# Side-chain substitutions in a nanobody designed against peptide deformylase

The target was peptide deformylase from a Chloroflexota bacterium.

Target sequence: MTVHRIHPIDHPMLRRKASRIGRVTPDIRVFVEDMVETMVANHGVGLAAPQIGRPWRVIVLDADGESVAIINPEIVRQAGSVTAEEGCLSFPNWFGPVTRYQTVTVKGSNADGKEVRYRLRDLAARVVQHEIDHLDGIIFIDRLTDPSLLRFVDPRSPEAERLHVS

Starting nanobody, numbered sequentially along the chain: QVQLQESGGGLVQAGGSLRLSCAASGSISKIFLVGWYRQAPGKEREFVAAITNGGNTFYADSVKGRFTISRDNAKNTVYLQMNSLKPEDTAVYYCAVFDLKEPFSIYWGQGTQVTVSS

Co-folded model of the target and the binder:
């Protein structure tokens, strides 16, 4: 298991459309473990494979201290609308408001190759939409409601402890 | 294409001052911010200060009260006034322009060396 360097937000990999995974091989399982370890080591609530150098449709997210991996994730249902601050592990300490669906249903495969379907709300719904965007070459800055509201939050400040970074 | 030229670096004694300049040329949208980052040997590049097109400023806690970022719109130039310099401020200082209009783009300068001797 390895913690990988996270690519900066302007890395060309983050602007590419990621490729689907055909079969979940042992190499993919190891990579999913590395993604989880990298996310946790960086105190993130989500991570997409392109952020650590693989153009694959794989995401991980933190669900209340439990790590969830979704391979070939697709949103198949969405409802509601919530605007909240987003940040990205590839663009540390910068935050801005993004509007997302409040509820989504996402399907895909888990690290064992089994089909999964999750109905996600609020933070988890926001995170999965953020990570799926990375798979399509979209970053949260592209979706800011008002780019002039992008702001820096010092990581040592009390506010930083209350913000979630995908 | 935007080109950035930093200047004003050099050698200074602890407690001294320097003013860095970042002059921008080329086309940039009206929705942007300018940041200063620095990289000391053996360390990762870290944020120092930024100013938005609207004039809002941001500072790393390590430089608050000592550094001031400002902008001269007529010269298309951003300044970083660095006062009360410490040896730990020694680094290569990079200017960055974040063009926030789609597509989002980051333009980096080539850097200017700041060395603070005790």
């Amino acid at each position: 298991m390895t913690v990988h360097r996270i690519h900066p937000i302007d890395h060309p990999m983050l602007r590419r459309k990621a490729s689907r995974i055909g079969r979940v091989t042992p190499d993919i399982r190891v990579f999913v473990e590395d993604m989880v370890e990298t996310m946790v080591a960086n105190h993130g609530v989500g991570l997409a494979a392109p952020q650590i150098g693989r153009p694959w449709r794989v995401i991980v997210l933190d669900a209340d201290g439990e790590s969830v991996a979704i391979i070939n994730p697709e949103i198949v249902r969405q409802a509601g609308s919530v605007t909240a601050e987003e940040g990205c592990l590839s663009f540390p300490n910068w935050f801005g408001p993004v509007t997302r669906y409040q509820t989504v249903t996402v399907k895909g495969s888990n690290a064992d190759g089994k089909e999964v379907r999750y109905r996600l709300r609020d933070l988890a719904a926001r995170v999965v939409q953020h990570e799926i965007d990375h798979l399509d070459g979209i970053i949260f800055i592209d979706r800011l409601t008002d780019p002039s509201l992008l702001r820096f939050v010092d990581p040592r400040s009390p506010e930083a402890e209350r913000l979630h970074v995908s | 294409q935007v080109q950035l030229q930093e200047s004003g670096g050099g050698l200074v004694q602890a407690g001294g001052s320097l003013r860095l300049s970042c002059a921008a040329s080329g086309s940039i949208s009206k929705i942007f911010l300018v940041g200063w980052y620095r990289q000391a040997p053996g360390k990762e590049r870290e944020f120092v200060a930024a100013i938005t097109n609207g004039g809002n400023t941001f500072y790393a806690d390590s430089v608050k009260g000592r550094f001031t970022i400002s902008r001269d719109n007529a010269k298309n130039t951003v300044y970083l006034q660095m006062n009360s310099l410490k040896p730990e401020d020694t680094a290569v200082y990079y200017c960055a322009v974040f063009d926030l209009k789609e597509p989002f783009s980051i333009y980096w300068g080539q850097g200017t060396q700041v060395t603070v001797s005790s």

All structures and changes in binding were computed predictions, and none was checked by experiment.

## CDR3 and CDR2

The first candidate, F98→T + I106→T in CDR3, was predicted to bind far worse than the starting design. The nanobody's F98 had rested against target F91 and W94, and its I106 against target D10. Threonine is smaller and more polar than either residue, so nonpolar packing was probably lost, but the complex could not be modelled reliably and the two effects could not be separated. The starting design remained the parent, the design on which the next candidate was built.

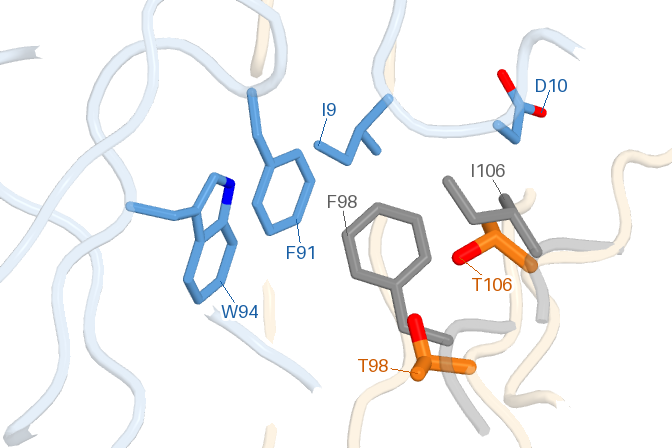
F98→T + I106→T laid onto the parent's pose near target I9, D10, F91 and W94, with old side chains gray, new ones orange and target residues blue. Dashes in these pictures mark polar contacts in a single prediction; the description keeps to bonds found in a majority of the models.

With T52→N in CDR2, predicted affinity rose. The threonine had made no consistent contact, whereas the asparagine grazed target S148. Elsewhere, binder F98 left target W94, and binder E102 no longer lay near the likewise negative target D142. Relief of that repulsion may have helped, as may a polar amide beside a serine. This candidate became the parent.

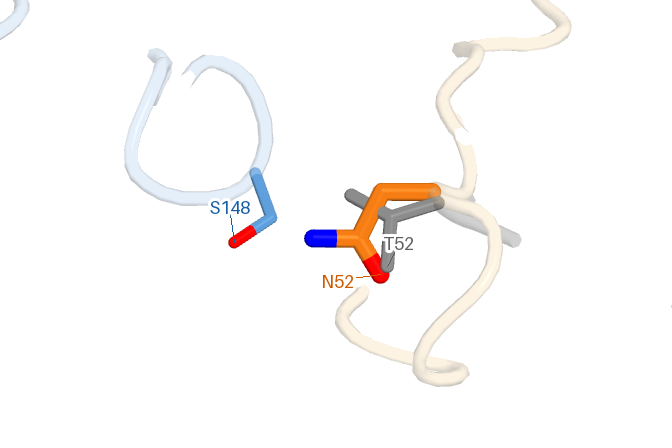
T52→N beside target S148.

F98→N in CDR3 brought a large predicted loss and was discarded. The phenylalanine had lain against target F91, which the asparagine scarcely reached. A short, polar amide was presumably a poor replacement for the broad surface that one aromatic ring offers another.

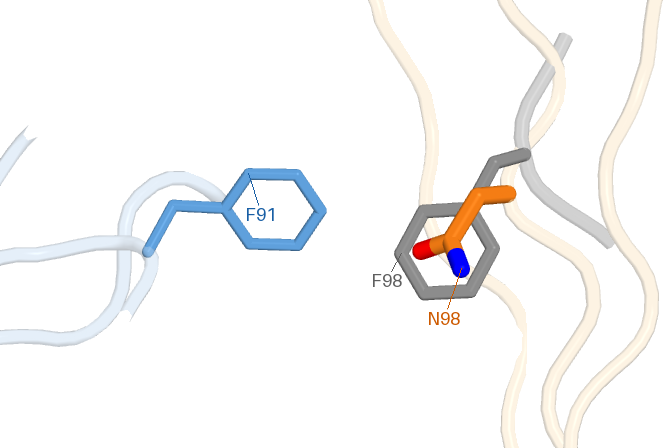
F98→N beside target F91.

## CDR1 and the neighbouring loops

The pair I31→Q + G54→N, in CDR1 and CDR2 respectively, was predicted to strengthen binding. Glutamine preserved the isoleucine's packing against target P147, and asparagine brushed target S148, where glycine had lacked a stable contact. Neutral polar side chains may suit this helical stretch of the target, although neither substitution could be credited alone. Both were carried forward.

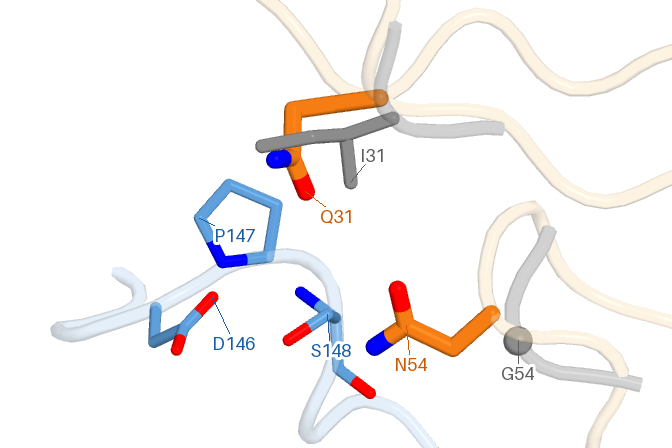
I31→Q + G54→N with target D146, P147 and S148.

P103→K in CDR3 left predicted affinity essentially unchanged. Unlike the proline, which had no regular partner, the lysine lay against target R15, and binder F104 gained contact with target F91. The added packing may have been offset by bringing two positive side chains together. The parent was retained.

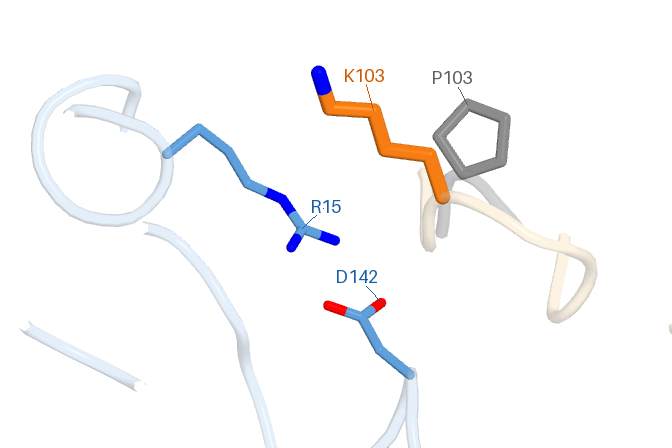
P103→K with target R15 and D142.

Predicted affinity fell with L33→W in CDR1. The leucine had packed against target W94, and the tryptophan reached both that residue and target L150. Binder F98 gained contact with target W94 and binder F104 with target F91, but binder F58 lost its hold on target W94. The bulky indole seemed to rearrange an already close fit, and despite its new contacts it was not kept.

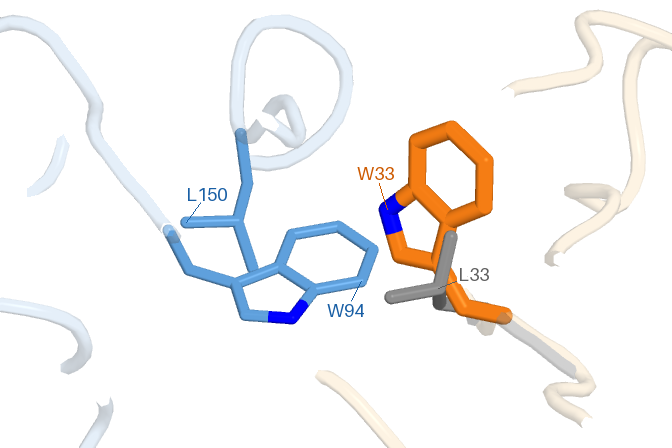
L33→W with target W94 and L150.

At the same position, L33→N was predicted to weaken binding greatly. The asparagine still touched target W94 and hydrogen-bonded to the backbone of target L150, but the nanobody shifted. Binder A50 now met target F152, binder N52 hydrogen-bonded to that residue's backbone, and binder D61 formed a salt bridge with target R156. In exchange, binder Q31 left target P147, and binder F47 and F58 left target W94. The new polar bonds apparently could not repay the lost hydrophobic packing, and leucine stayed.

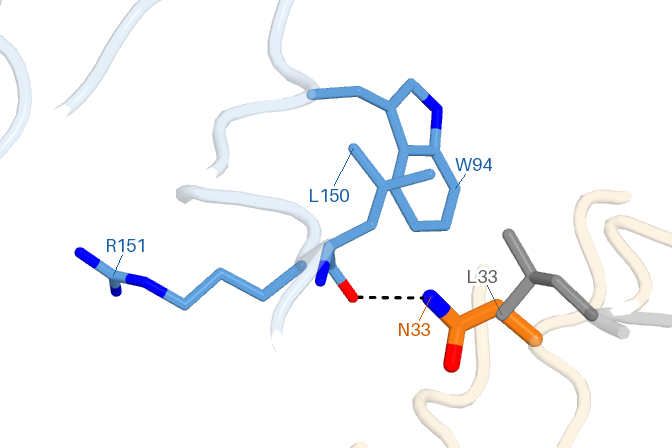
L33→N with target W94, L150 and R151.

The candidate carrying I106→R in CDR3 was predicted to bind far worse than the parent. The isoleucine had packed against target D10, but the arginine formed no salt bridge with that acid. Instead, the nanobody adopted a different pose, in which the arginine hydrogen-bonded to the backbone of target P147 and L150. This suggested that the original arrangement accommodated a long, charged side chain poorly, and the substitution was dropped.

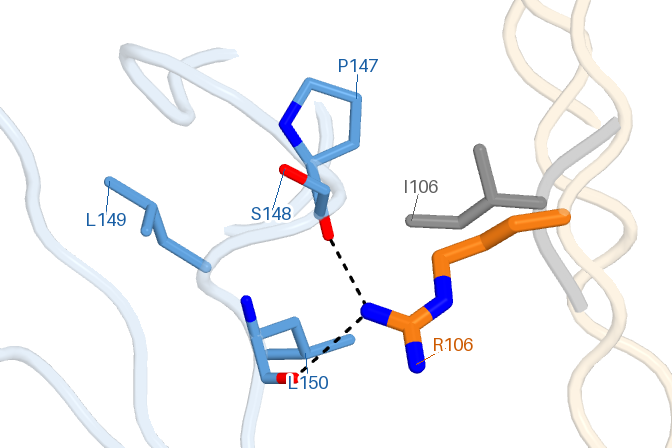
I106→R with target P147, S148, L149 and L150, the parent laid onto the candidate's pose.

Q31→R in CDR1 gave a predicted loss. The glutamine had rested on target P147, whereas the arginine found no lasting partner. Binder F32 came into contact with target P147 and L150, while binder L100 lost target L150. This exchange was seemingly less favorable than the original packing, and the parent kept its glutamine.

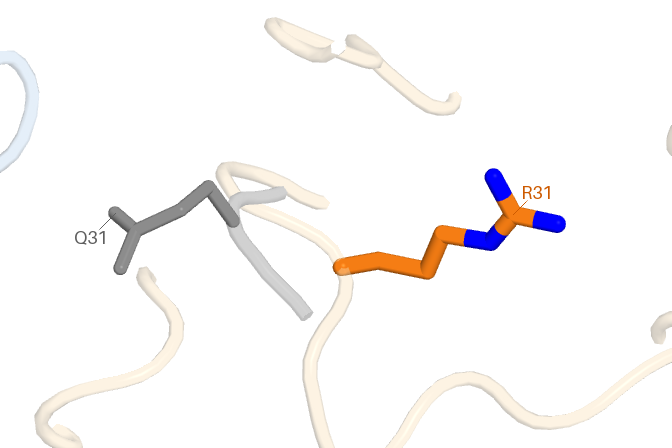
Q31→R, with the parent laid onto the candidate's pose and no target residue near enough to draw.

## In and around the aromatic contacts

For A50→Y in CDR2, predicted affinity fell steeply. The alanine's methyl group had sat against target W94, which binder L33, F47 and F58 also contacted. With tyrosine, no dependable pose emerged. A phenol ring probably had no room in this cluster, though the new contacts could not be established. Alanine was retained.

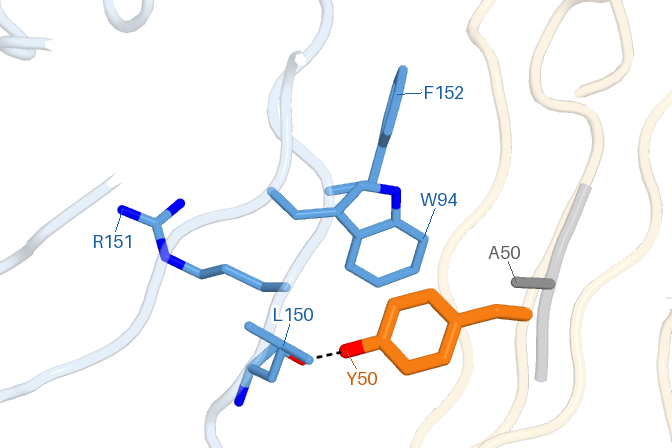
A50→Y with target W94, L150, R151 and F152.

Combining L33→F in CDR1 with I106→G in CDR3 produced a large predicted loss. In the parent these positions had packed against target W94 and D10 respectively, but the candidate could not be placed on the target with any certainty. Crowding by the phenylalanine, or lost packing and added flexibility from the glycine, could have been responsible. Neither was carried forward.

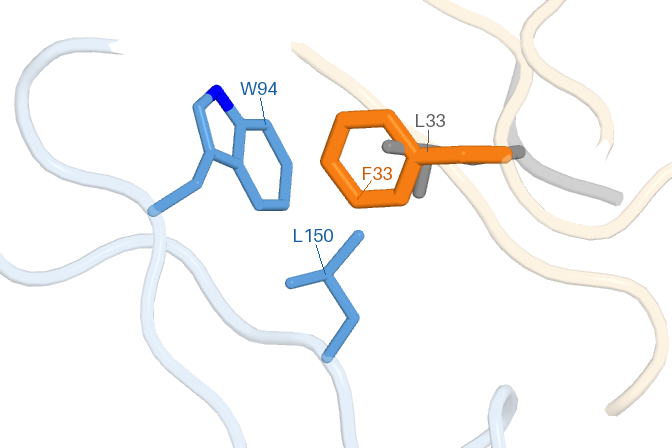
L33→F laid onto the parent's pose, with target W94 and L150.

F32→I + N56→D, in CDR1 and CDR2, made no appreciable difference to predicted binding. Neither position engaged the target consistently before or after, which probably explained why a smaller side chain and a new negative charge were tolerated. Binder F104 picked up contact with target F91 without evident net benefit, and the parent stood.

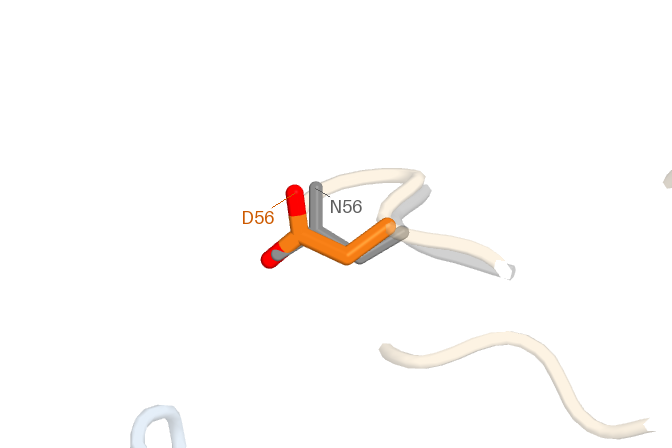
N56→D, with no target residue close enough to show.

F104→W in CDR3 was predicted to weaken binding sharply and was rejected. The phenylalanine had occupied a hydrophobic patch formed by target I9, I139 and I141. Tryptophan kept those partners and added target R15, so the contacts alone did not explain the result. The larger ring, with its polar NH, may have fitted the patch less well.

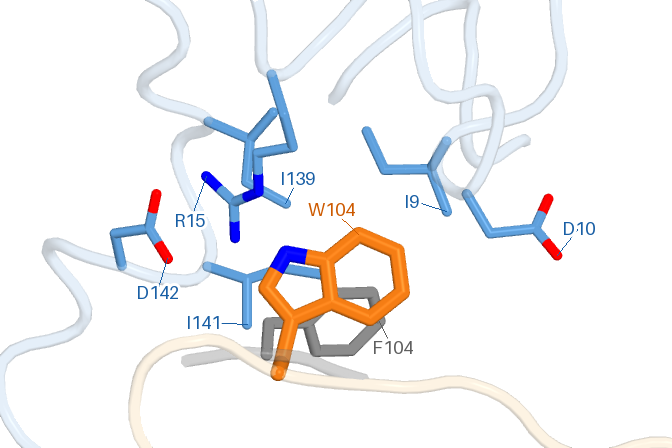
F104→W with target I9, D10, R15, I139, I141 and D142.

F98→Y, also in CDR3, led to a large predicted loss. Tyrosine lay against target F91 as phenylalanine had, but binder F104 lost contact with target I9. The added hydroxyl may have been costly to bury or may have nudged the loop, although the change in contacts was small for so large an effect. Phenylalanine remained in the parent.

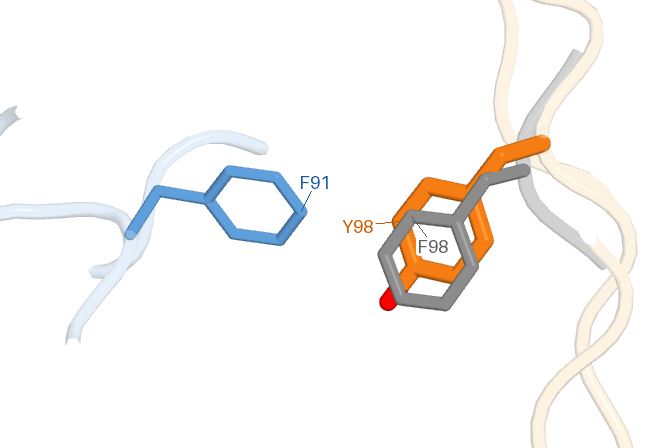
F98→Y beside target F91.

## The base of CDR1 and the tip of CDR3

V34→M in CDR1 yielded a predicted gain. Neither valine nor methionine made a persistent contact with the target, but binder L33 now reached target L150, and binder F98 regained target W94. The effect was therefore probably indirect, with the longer side chain altering the nanobody's internal packing and the placement of its neighbours. This candidate became the parent.

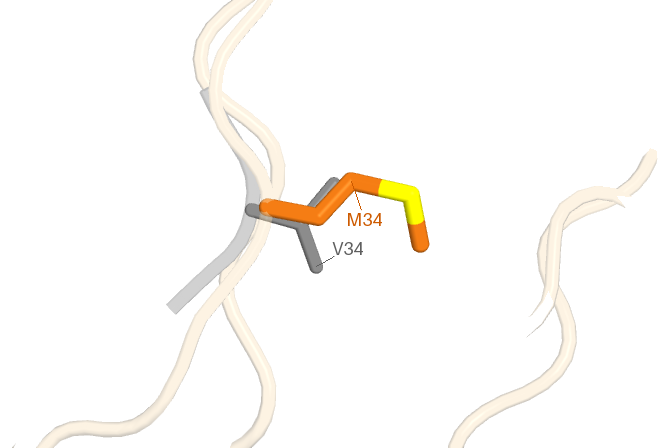
V34→M, with no target residue near enough to draw.

With L33→A in CDR1 + P103→K in CDR3, the nanobody was predicted to bind worse. Alanine gave up the leucine's contacts with target W94 and L150, and binder L100 also lost target L150, while the lysine again lay against target R15. Because P103→K alone had been neutral in an earlier parent, the shortened side chain at position 33 was the likelier cause. The pair was not adopted.

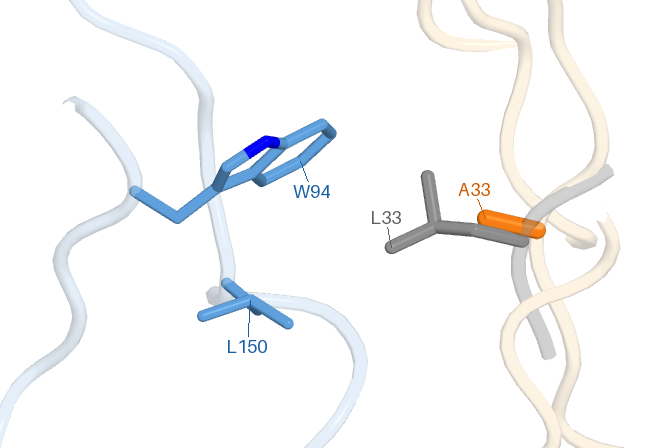
L33→A with target W94 and L150.

## The interface as a whole

The best design carried I31→Q + V34→M + T52→N + G54→N. It was predicted to bind far better than the starting nanobody, and its interface was modelled with confidence.

Final sequence: QVQLQESGGGLVQAGGSLRLSCAASGSISKQFLMGWYRQAPGKEREFVAAINNNGNTFYADSVKGRFTISRDNAKNTVYLQMNSLKPEDTAVYYCAVFDLKEPFSIYWGQGTQVTVSS

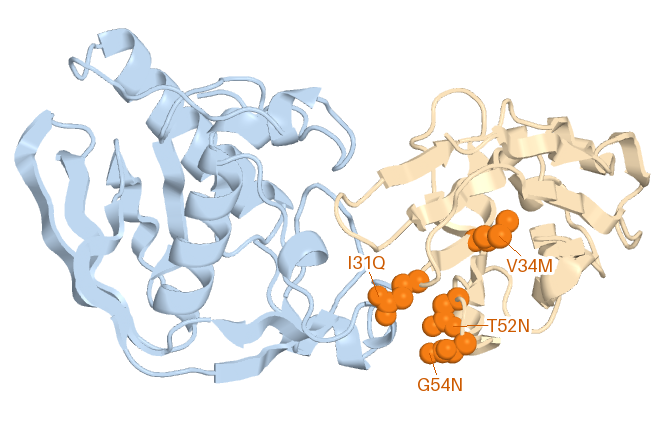
The whole final complex, with the target pale blue, the nanobody pale orange and the side chains that differ from the start as orange spheres.

The modelled interface centred on target W94, which packed against binder L33, F47, A50, F58 and F98 and hydrogen-bonded to binder Y37. Binder F47 and F58 also covered target F152. In CDR3, F98 and F104 met target F91, F104 rested on target I139 and I141, and L100 lay against target P147 and L150. Target D10 packed against binder I106 and hydrogen-bonded to binder W108. Binder E44 formed a salt bridge with target R5, and binder D61 made a backbone hydrogen bond with target D154 despite their like charges.

The predictions favored a hydrophobic core of closely matched size: leucine at binder position 33, a small residue at 50, phenylalanine at 98 and 104, and isoleucine at 106. Around it they favored neutral amides near target P147 and S148, with asparagine at binder position 52 and the pair Q31 and N54, along with methionine at 34 as indirect support. They disfavored larger rings or small and polar replacements in the core, as well as arginine at binder positions 31 and 106. Added contacts did not reliably raise predicted affinity, and every predicted gain came from adjusting the surroundings of the core while keeping its residues.